# Nanobody replacements against the mRNA interferase MazF

The starting design is a 118-residue nanobody that the modelling cannot place reliably on its target, MazF, an RNA-cleaving toxin from Pseudomonadota. Every structure, gain, loss and tie described here is computed, not measured.

Target sequence: MALLYQPRPGEVVMCDFQGYVAPEMIKRRPVVVLARNRRNRQLVTVVPLSTTAPNPLEAYHHQLAQSPLPNAQGIACWAKCDMVATVSLARLDRCKAGRGKYVAPMLPTPDLASIRAGVAIALGVP

Starting nanobody: QVQLVQSGGGLVQAGGSLRLSCAASVRIDDLDFMGWYRQAPGKQRELVADISWWGGTNYADSGKGRFTISRDNAKNTVYLQMNRLKPEDTAVYYCHAEDYFKGKSEAWGQGTQVTVSS

Predicted structure:
């Protein structure tokens, strides 16, 4: 199911990466929106989130202050900033929080800023 | 197709504990949710608890505080720990999964009887 709206920077949504090739993201994973595409309203740039701690931990990984995922209090969550991607809204859906409950949580501003910094590191920019 | 194989269950005295297990034929981090439903005689199947691949849990009020759902990704298995069991927990318990491989289809386990004697 595709989103009916272009999500804002900081929104956390589910992204279906079907059709990608391993070791890319190839499964449905939560992502945080970093940027809307100015010229194409059907595109956004995202960073995937993971509950698995990166090993080794790199400078472009960021552990969120707390997980934005539904019902995930106490579960650690990392942004994999090196896996930044531009995707279609057709791949996106809100996070299922329970039967009939769908949400798109918003990350706190400090976490979003840290993720953007992580992407800059992954891309080799100061 | 996802296959779910349940184990555990049986007869237990009120106040006792049981642990149900459900092994999946695929990696459970590929499934949106796994969980447990139950059906008592003459009643509709109802959710007991579920857990997402990211570890988020939901519990029905009837078992909240007494039941704990957990997952072991290495064994592709989800567990339901049921403590302080009551006769009203008597039901057939079914493992359930939402599955990516068949267009967001679902799969069910074979069912296991849990009987709680007073």
């Amino acid at each position: 199911m595709a989103l009916l709206y272009q999500p804002r920077p900081g929104e956390v949504v589910m992204c279906d990466f079907q059709g990608y090739v391993a070791p890319e993201m190839i499964k449905r994973r939560p992502v945080v929106v970093l940027a809307r595409n100015r010229r194409n309203r059907q595109l956004v740039t995202v960073v995937p989130l993971s509950t698995t701690a990166p090993n080794p931990l790199e400078a472009y990984h960021h552990q969120l202050a707390q997980s934005p995922l539904p019902n995930a209090q106490g579960i650690a969550c990392w942004a994999k900033c090196d896996m930044v991607a531009t995707v279609s809204l057709a791949r996106l859906d809100r996070c299922k929080a329970g039967r009939g409950k769908y949400v798109a949580p918003m990350l706190p501003t400090p976490d979003l800023a840290s993720i953007r910094a992580g992407v800059a590191i992954a891309l080799g920019v100061p | 197709q996802v296959q779910l194989v349940q184990s555990g269950g049986g007869l237990v005295q009120a106040g006792g504990s049981l642990r149900l297990s459900c092994a999946a034929s695929v990696r459970i981090d590929d499934l949106d949710f796994m969980g447990w439903y139950r059906q008592a005689p003459g009643k509709q199947r109802e959710l007991v608890a579920d857990i997402s691949w990211w570890g988020g849990t939901n519990y029905a009020d009837s078992g909240k505080g007494r039941f704990t759902i957990s997952r072991d990704n290495a064994k592709n298995t989800v567990y339901l720990q049921m403590n302080r069991l009551k006769p009203e927990d008597t039901a057939v318990y079914y493992c359930h999964a939402e599955d990516y491989f068949k267009g967001k289809s679902e799969a069910w386990g074979q069912g296991t009887q849990v009987t709680v004697s007073s």

Numbering is sequential along each chain and follows no antibody scheme. All replacements are in the nanobody, and each trial is built on and compared with the best design so far, the incumbent.

## Trial 1: p.Phe33Gln and p.Trp53Ala

With p.Phe33Gln in CDR1 and p.Trp53Ala in CDR2, predicted binding is weaker. Two aromatic rings give way to a polar amide and a methyl group, reducing the hydrophobic surface on offer. Neither design has a dependable pose, so contacts cannot explain the loss.

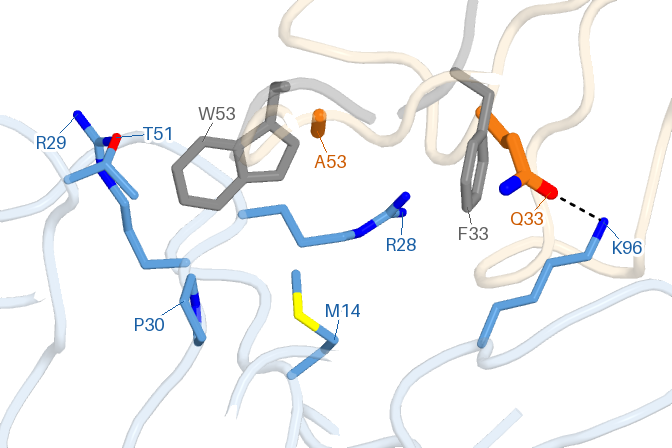
Binder p.Phe33Gln and p.Trp53Ala near target Met14, Pro30 and Lys96, with old side chains gray, new ones orange and target residues blue. In every panel, a dashed line is a polar contact in that particular model; the text counts only contacts that most of the models share.

## Trial 2: p.Asn58Tyr and p.Lys104Gln

Together, p.Asn58Tyr in CDR2 and p.Lys104Gln in CDR3 are inferior by the score. One adds a ring and the other removes a positive charge, but placement remains uncertain and the cause is unknown. The starting design is still the incumbent.

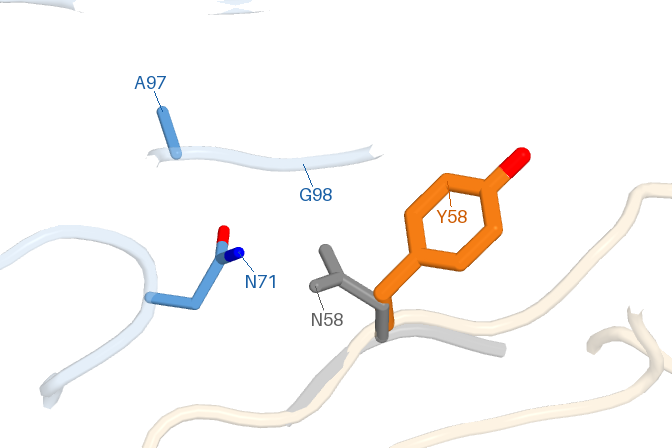
Binder p.Asn58Tyr with target Asn71, Ala97 and Gly98.

## Trial 3: p.Trp53Phe

On its own, p.Trp53Phe is predicted to improve binding. The nanobody now adopts a well-defined pose, with Phe53 resting against target Met14 and Pro30. These nonpolar side chains suit a plain benzene ring, which may fit where the larger indole does not. This design becomes the incumbent.

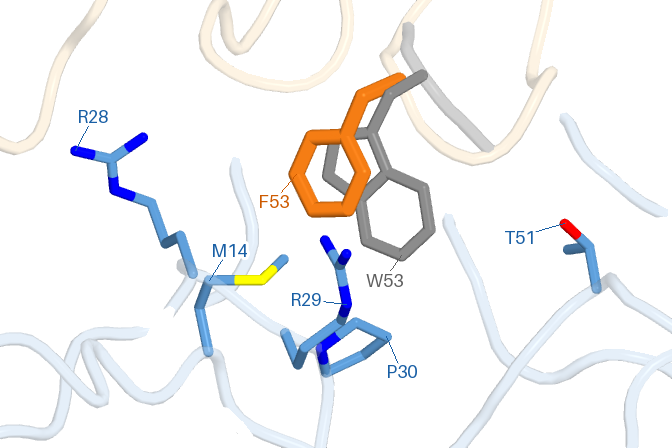
Binder p.Trp53Phe with target Met14, Arg29 and Pro30.

## Trial 4: p.Trp54Tyr

The neighbouring CDR2 replacement p.Trp54Tyr leaves predicted binding about the same. Trp54 lies against target Met14, Leu69 and Pro70. Tyrosine keeps Leu69 and picks up Ala72 in place of the other two, and both side chains hydrogen-bond to the target backbone at Pro70. Either ring apparently serves, and the incumbent keeps Trp54.

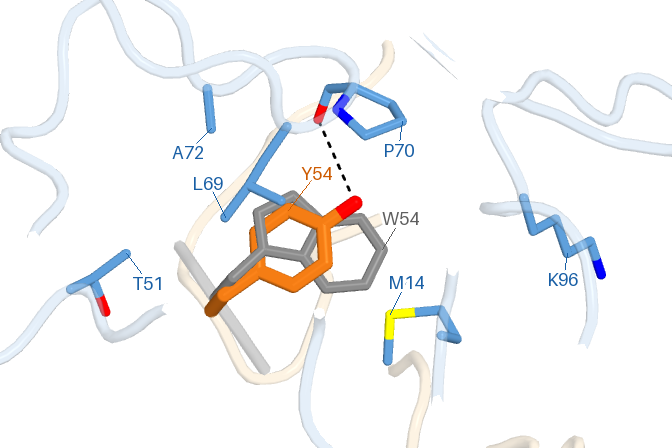
Binder p.Trp54Tyr with target Met14, Leu69, Pro70 and Ala72.

## Trial 5: p.Trp54Tyr and p.Phe101Gln

When p.Trp54Tyr is joined by p.Phe101Gln in CDR3, the modelled interaction gets stronger. Tyr54 sits as in the previous trial. Phe101 contacts target Met14, Arg28 and Asp93, whereas Gln101 lies along target Lys27 and Arg28.

Binder Phe53 also gains target Arg29, binder Tyr100 shifts from target Lys96 to Arg28, and binder Asp99 loses its salt bridge to that arginine. Since Tyr54 alone is neutral, the gain points to glutamine, probably a better match for these charged surroundings. Both replacements are carried forward.

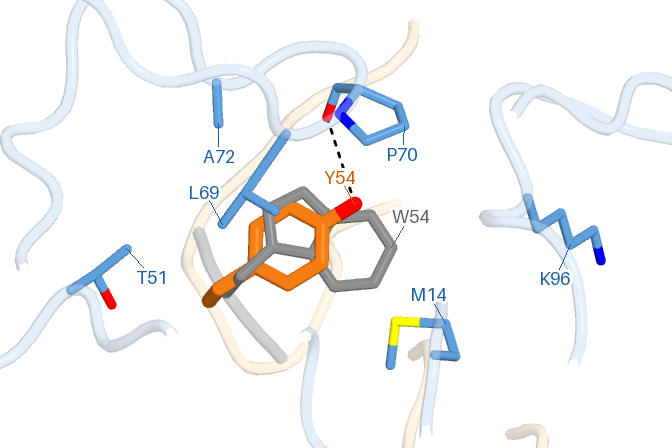
Binder p.Trp54Tyr with target Leu69, Pro70 and Ala72.

## Trial 6: p.Asp32Thr and p.Phe33Tyr

The CDR1 pair p.Asp32Thr and p.Phe33Tyr is predicted to destabilize the complex greatly. In the incumbent, Asp32 forms a salt bridge with target Arg28 and Phe33 leans on target Lys96. Threonine cannot supply the charge, and tyrosine adds a hydroxyl that needs room. Either could explain why the variant no longer docks reliably.

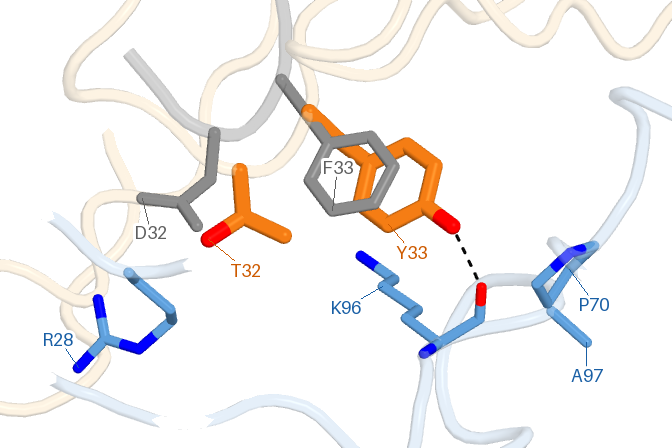
Binder p.Asp32Thr and p.Phe33Tyr with target Arg28 and Lys96.

## Trial 7: p.Phe33Trp, p.Tyr54Phe and p.Glu98Val

Predicted binding is much weaker with p.Phe33Trp, p.Tyr54Phe and p.Glu98Val, and the pose becomes uncertain. The ring beside target Lys96 grows, and position 54 loses the hydroxyl that can bond to the target backbone at Pro70. In CDR3, valine cannot reproduce the salt bridges from Glu98 to target Lys96 and Arg99. The three effects cannot be separated.

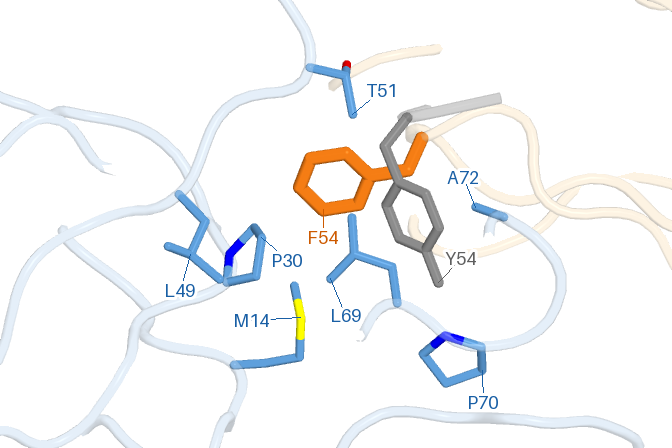
Binder p.Tyr54Phe with target Leu69, Pro70 and Ala72.

## Trial 8: p.Asp30Val, p.Gly56Pro and p.Glu98Lys

Combining p.Asp30Val, p.Gly56Pro and p.Glu98Lys is predicted to impair binding severely, leaving no trustworthy pose. Valine removes the CDR1 charge paired with target Lys27, while lysine puts a positive charge where Glu98 pairs with target Lys96 and Arg99. Gly56 only grazes target Pro70, Asn71, Ala72 and Ile75, but proline could distort CDR2. Each is a plausible cause.

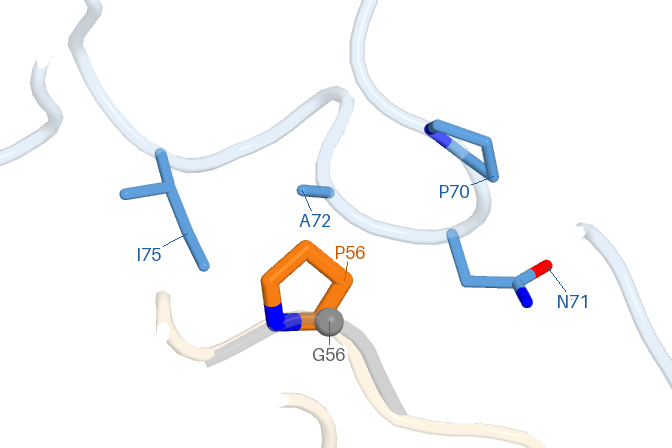
Binder p.Gly56Pro, laid onto the incumbent's pose, with target Pro70, Asn71, Ala72 and Ile75.

## Trial 9: p.Asp32Arg, p.Thr57Val and p.Glu98Asp

The variant carrying p.Asp32Arg, p.Thr57Val and p.Glu98Asp is far inferior by the score. Its placement is unresolved. Arginine at 32 would face target Arg28 with a like charge, and the shorter acid at 98 may not reach target Lys96 and Arg99. Thr57 in CDR2 bonds to target Asn71 backbone to backbone, so any effect of valine is probably indirect.

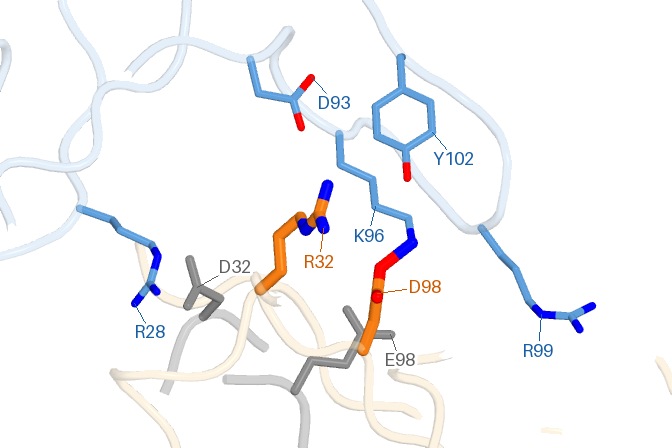
Binder p.Asp32Arg and p.Glu98Asp with target Arg28, Lys96 and Arg99.

## Trial 10: p.Tyr54Ile and p.Thr57Ser

With p.Tyr54Ile and p.Thr57Ser, the modelled interaction gets much weaker. Isoleucine has neither the flat ring that meets target Leu69 and Ala72 nor a side-chain donor for the backbone at Pro70. Serine could in principle keep the main-chain bond to target Asn71. Position 54 is therefore the likelier cause, though this variant has no settled pose to confirm it.

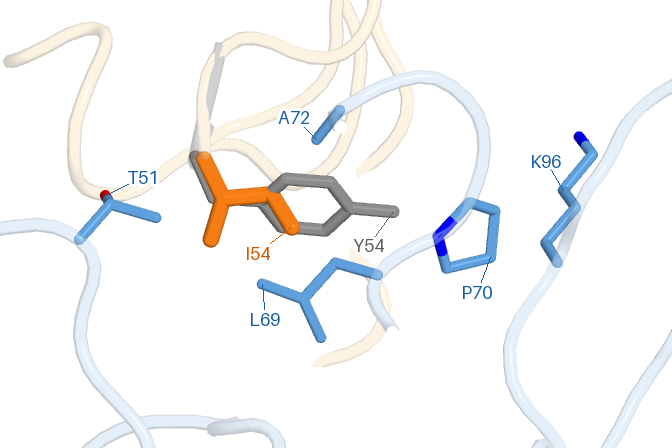
Binder p.Tyr54Ile, overlaid on the incumbent's pose, with target Leu69, Pro70 and Ala72.

## Trial 11: p.Tyr100Lys and p.Lys102Gly

In CDR3, p.Tyr100Lys and p.Lys102Gly are together predicted to stabilize the complex. Lys100 lies against target Arg28 as tyrosine does, despite the like charge. Lys102 has no lasting contact, whereas Gly102 hydrogen-bonds through its backbone to target Asp16.

Binder Gln101 now touches and hydrogen-bonds to Asp16 too. Binder Asp30 adds close contact with target Lys27, while framework Tyr37 loses a hydrogen bond to target Arg99. Glycine may let the loop settle onto Asp16, but neither replacement is tested alone. Both enter the incumbent.

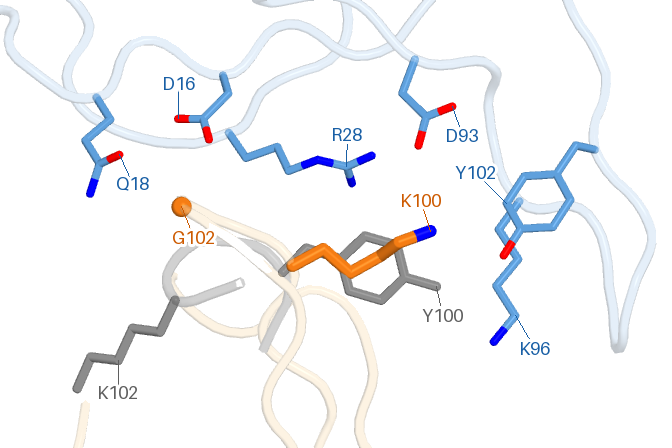
Binder p.Tyr100Lys and p.Lys102Gly with target Asp16 and Arg28.

## Trial 12: p.Phe33Trp, p.Phe53Asp and p.Thr57Phe

Predicted binding is far weaker after p.Phe33Trp, p.Phe53Asp and p.Thr57Phe, with no clear pose. Aspartate puts a charge where Phe53 covers target Met14, Arg29 and Pro30, probably a poor trade on a partly nonpolar patch. The bulkier side chains at 33 and 57 may also crowd target Lys96 and Asn71.

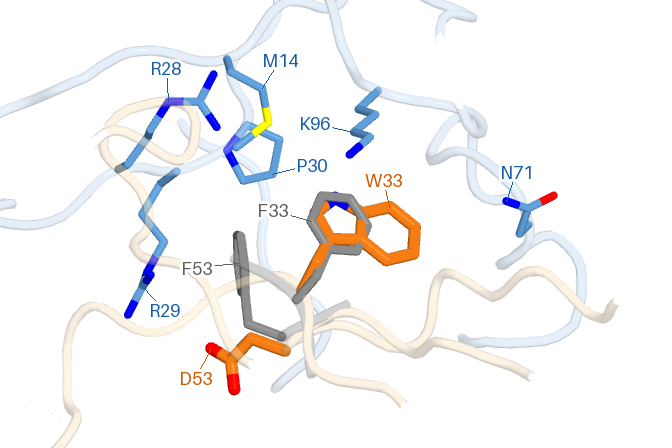
Binder p.Phe33Trp and p.Phe53Asp, laid onto the incumbent's pose, with target Met14, Pro30 and Lys96.

## Trial 13: p.Phe53Tyr and p.Gly56Leu

The CDR2 replacements p.Phe53Tyr and p.Gly56Leu are predicted to destabilize the complex sharply. Again the nanobody cannot be placed with confidence. Tyrosine brings a hydroxyl to the site at target Met14 and Pro30, and leucine adds bulk where glycine skims the target loop around Asn71. Both spots may have little spare room.

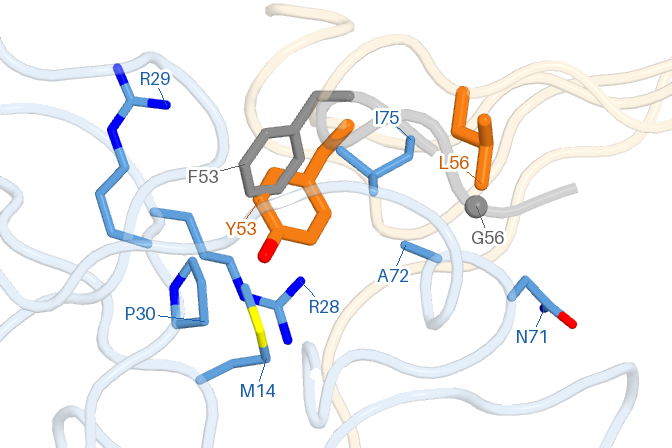
Binder p.Phe53Tyr and p.Gly56Leu with target Met14, Pro30, Asn71 and Ile75.

## Trial 14: p.Gly55Ser and p.Lys100Thr

The modelled interaction gets much weaker with p.Gly55Ser in CDR2 and p.Lys100Thr in CDR3. Like glycine, Ser55 just brushes target Ile75. Thr100 exchanges lysine's packing and like-charge approach to target Arg28 for a hydrogen bond, and binder Asp30 loses some contact with target Lys27.

These contacts do not readily explain so large a loss. Position 100 may need the reach that tyrosine and lysine share, or CDR2 may need glycine's flexibility. The incumbent stands.

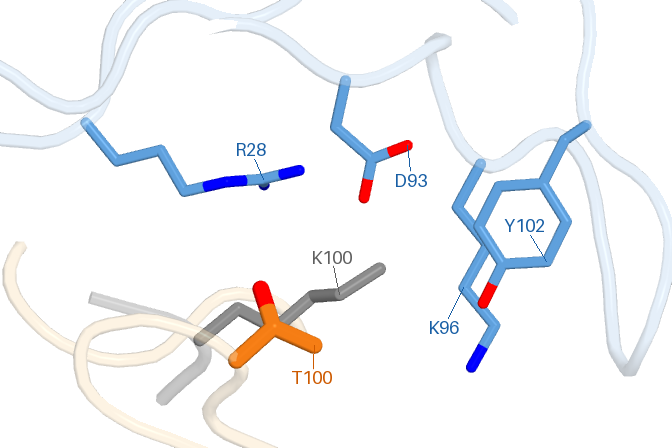
Binder p.Lys100Thr with target Arg28, Asp93 and Tyr102.

## Trial 15: p.Ser52Met, p.Asn58Met and p.Asp99Asn

The combination of p.Ser52Met, p.Asn58Met and p.Asp99Asn is superior by the score. In CDR2, Ser52 makes no persistent contact, but Met52 reaches target Lys96. Asn58 only skirts target Asn71 and Gly98, while Met58 lies along target Lys96, Ala97 and Gly98. Position 99 in CDR3 has no steady partner before or after.

Binder Asp32 gains packing against target Arg28, and binder Thr57 still bonds to target Asn71, though no longer backbone to backbone. Binder Glu98 loses its salt bridge to target Lys96, and the extra contact between binder Asp30 and target Lys27 disappears. The flexible methionines plausibly compensate by covering the strand, but individual shares are unknown. All three replacements are kept.

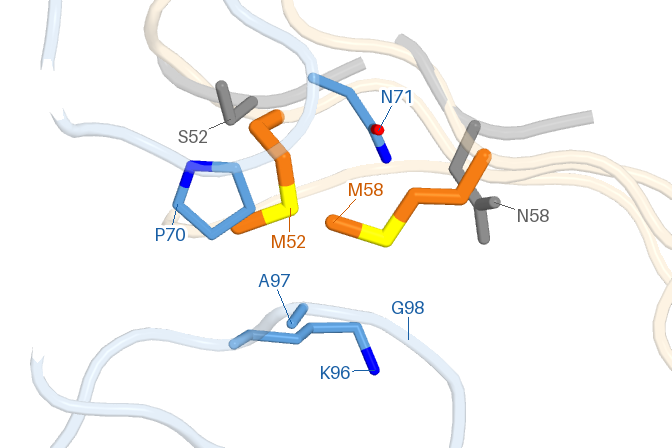
Binder p.Ser52Met and p.Asn58Met with target Lys96, Ala97 and Gly98.

## The final design

The best design overall comes from trial 15. It carries p.Ser52Met, p.Trp53Phe, p.Trp54Tyr, p.Asn58Met, p.Asp99Asn, p.Tyr100Lys, p.Phe101Gln and p.Lys102Gly. Its predicted binding is far stronger than that of the starting design, and its interface is modelled with confidence.

Final nanobody: QVQLVQSGGGLVQAGGSLRLSCAASVRIDDLDFMGWYRQAPGKQRELVADIMFYGGTMYADSGKGRFTISRDNAKNTVYLQMNRLKPEDTAVYYCHAENKQGGKSEAWGQGTQVTVSS

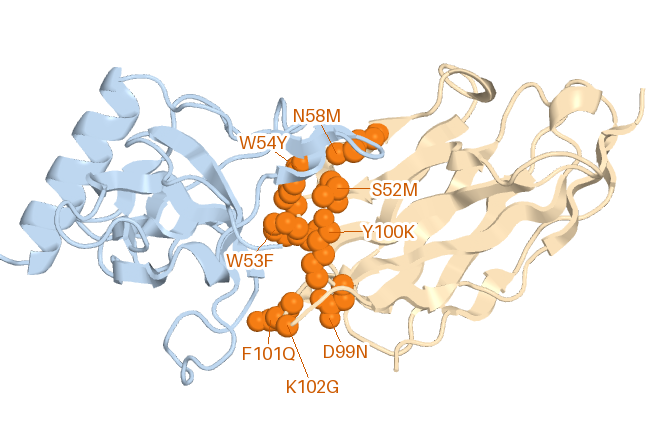
The whole final complex, with the target pale blue, the binder pale orange and side chains that differ from the start as orange spheres.

## What MazF wants from a binder

In CDR2, the predictions favor phenylalanine at 53 against target Met14 and Pro30, the clearest single-replacement result. Position 54 suits a ring with a hydrogen-bond donor for the target backbone at Pro70, either tyrosine or tryptophan. Methionines at 52 and 58, tested only as part of a group, join binder Phe33 around target Lys96.

In CDR1, they favor aspartates at 30 and 32, paired with target Lys27 and Arg28. In CDR3, they favor a long side chain at 100, where lysine also hydrogen-bonds to target Tyr102, followed by Gln101 and Gly102 to engage target Asp16.

The predictions disfavor tryptophan at 53. Other warnings are less certain because they come from combined replacements: avoid removing or reversing the acidic charges at 30, 32 and 98, shortening Glu98, enlarging Phe33, putting polar groups at 53, dropping the donor at 54, or replacing the glycines at 55 and 56.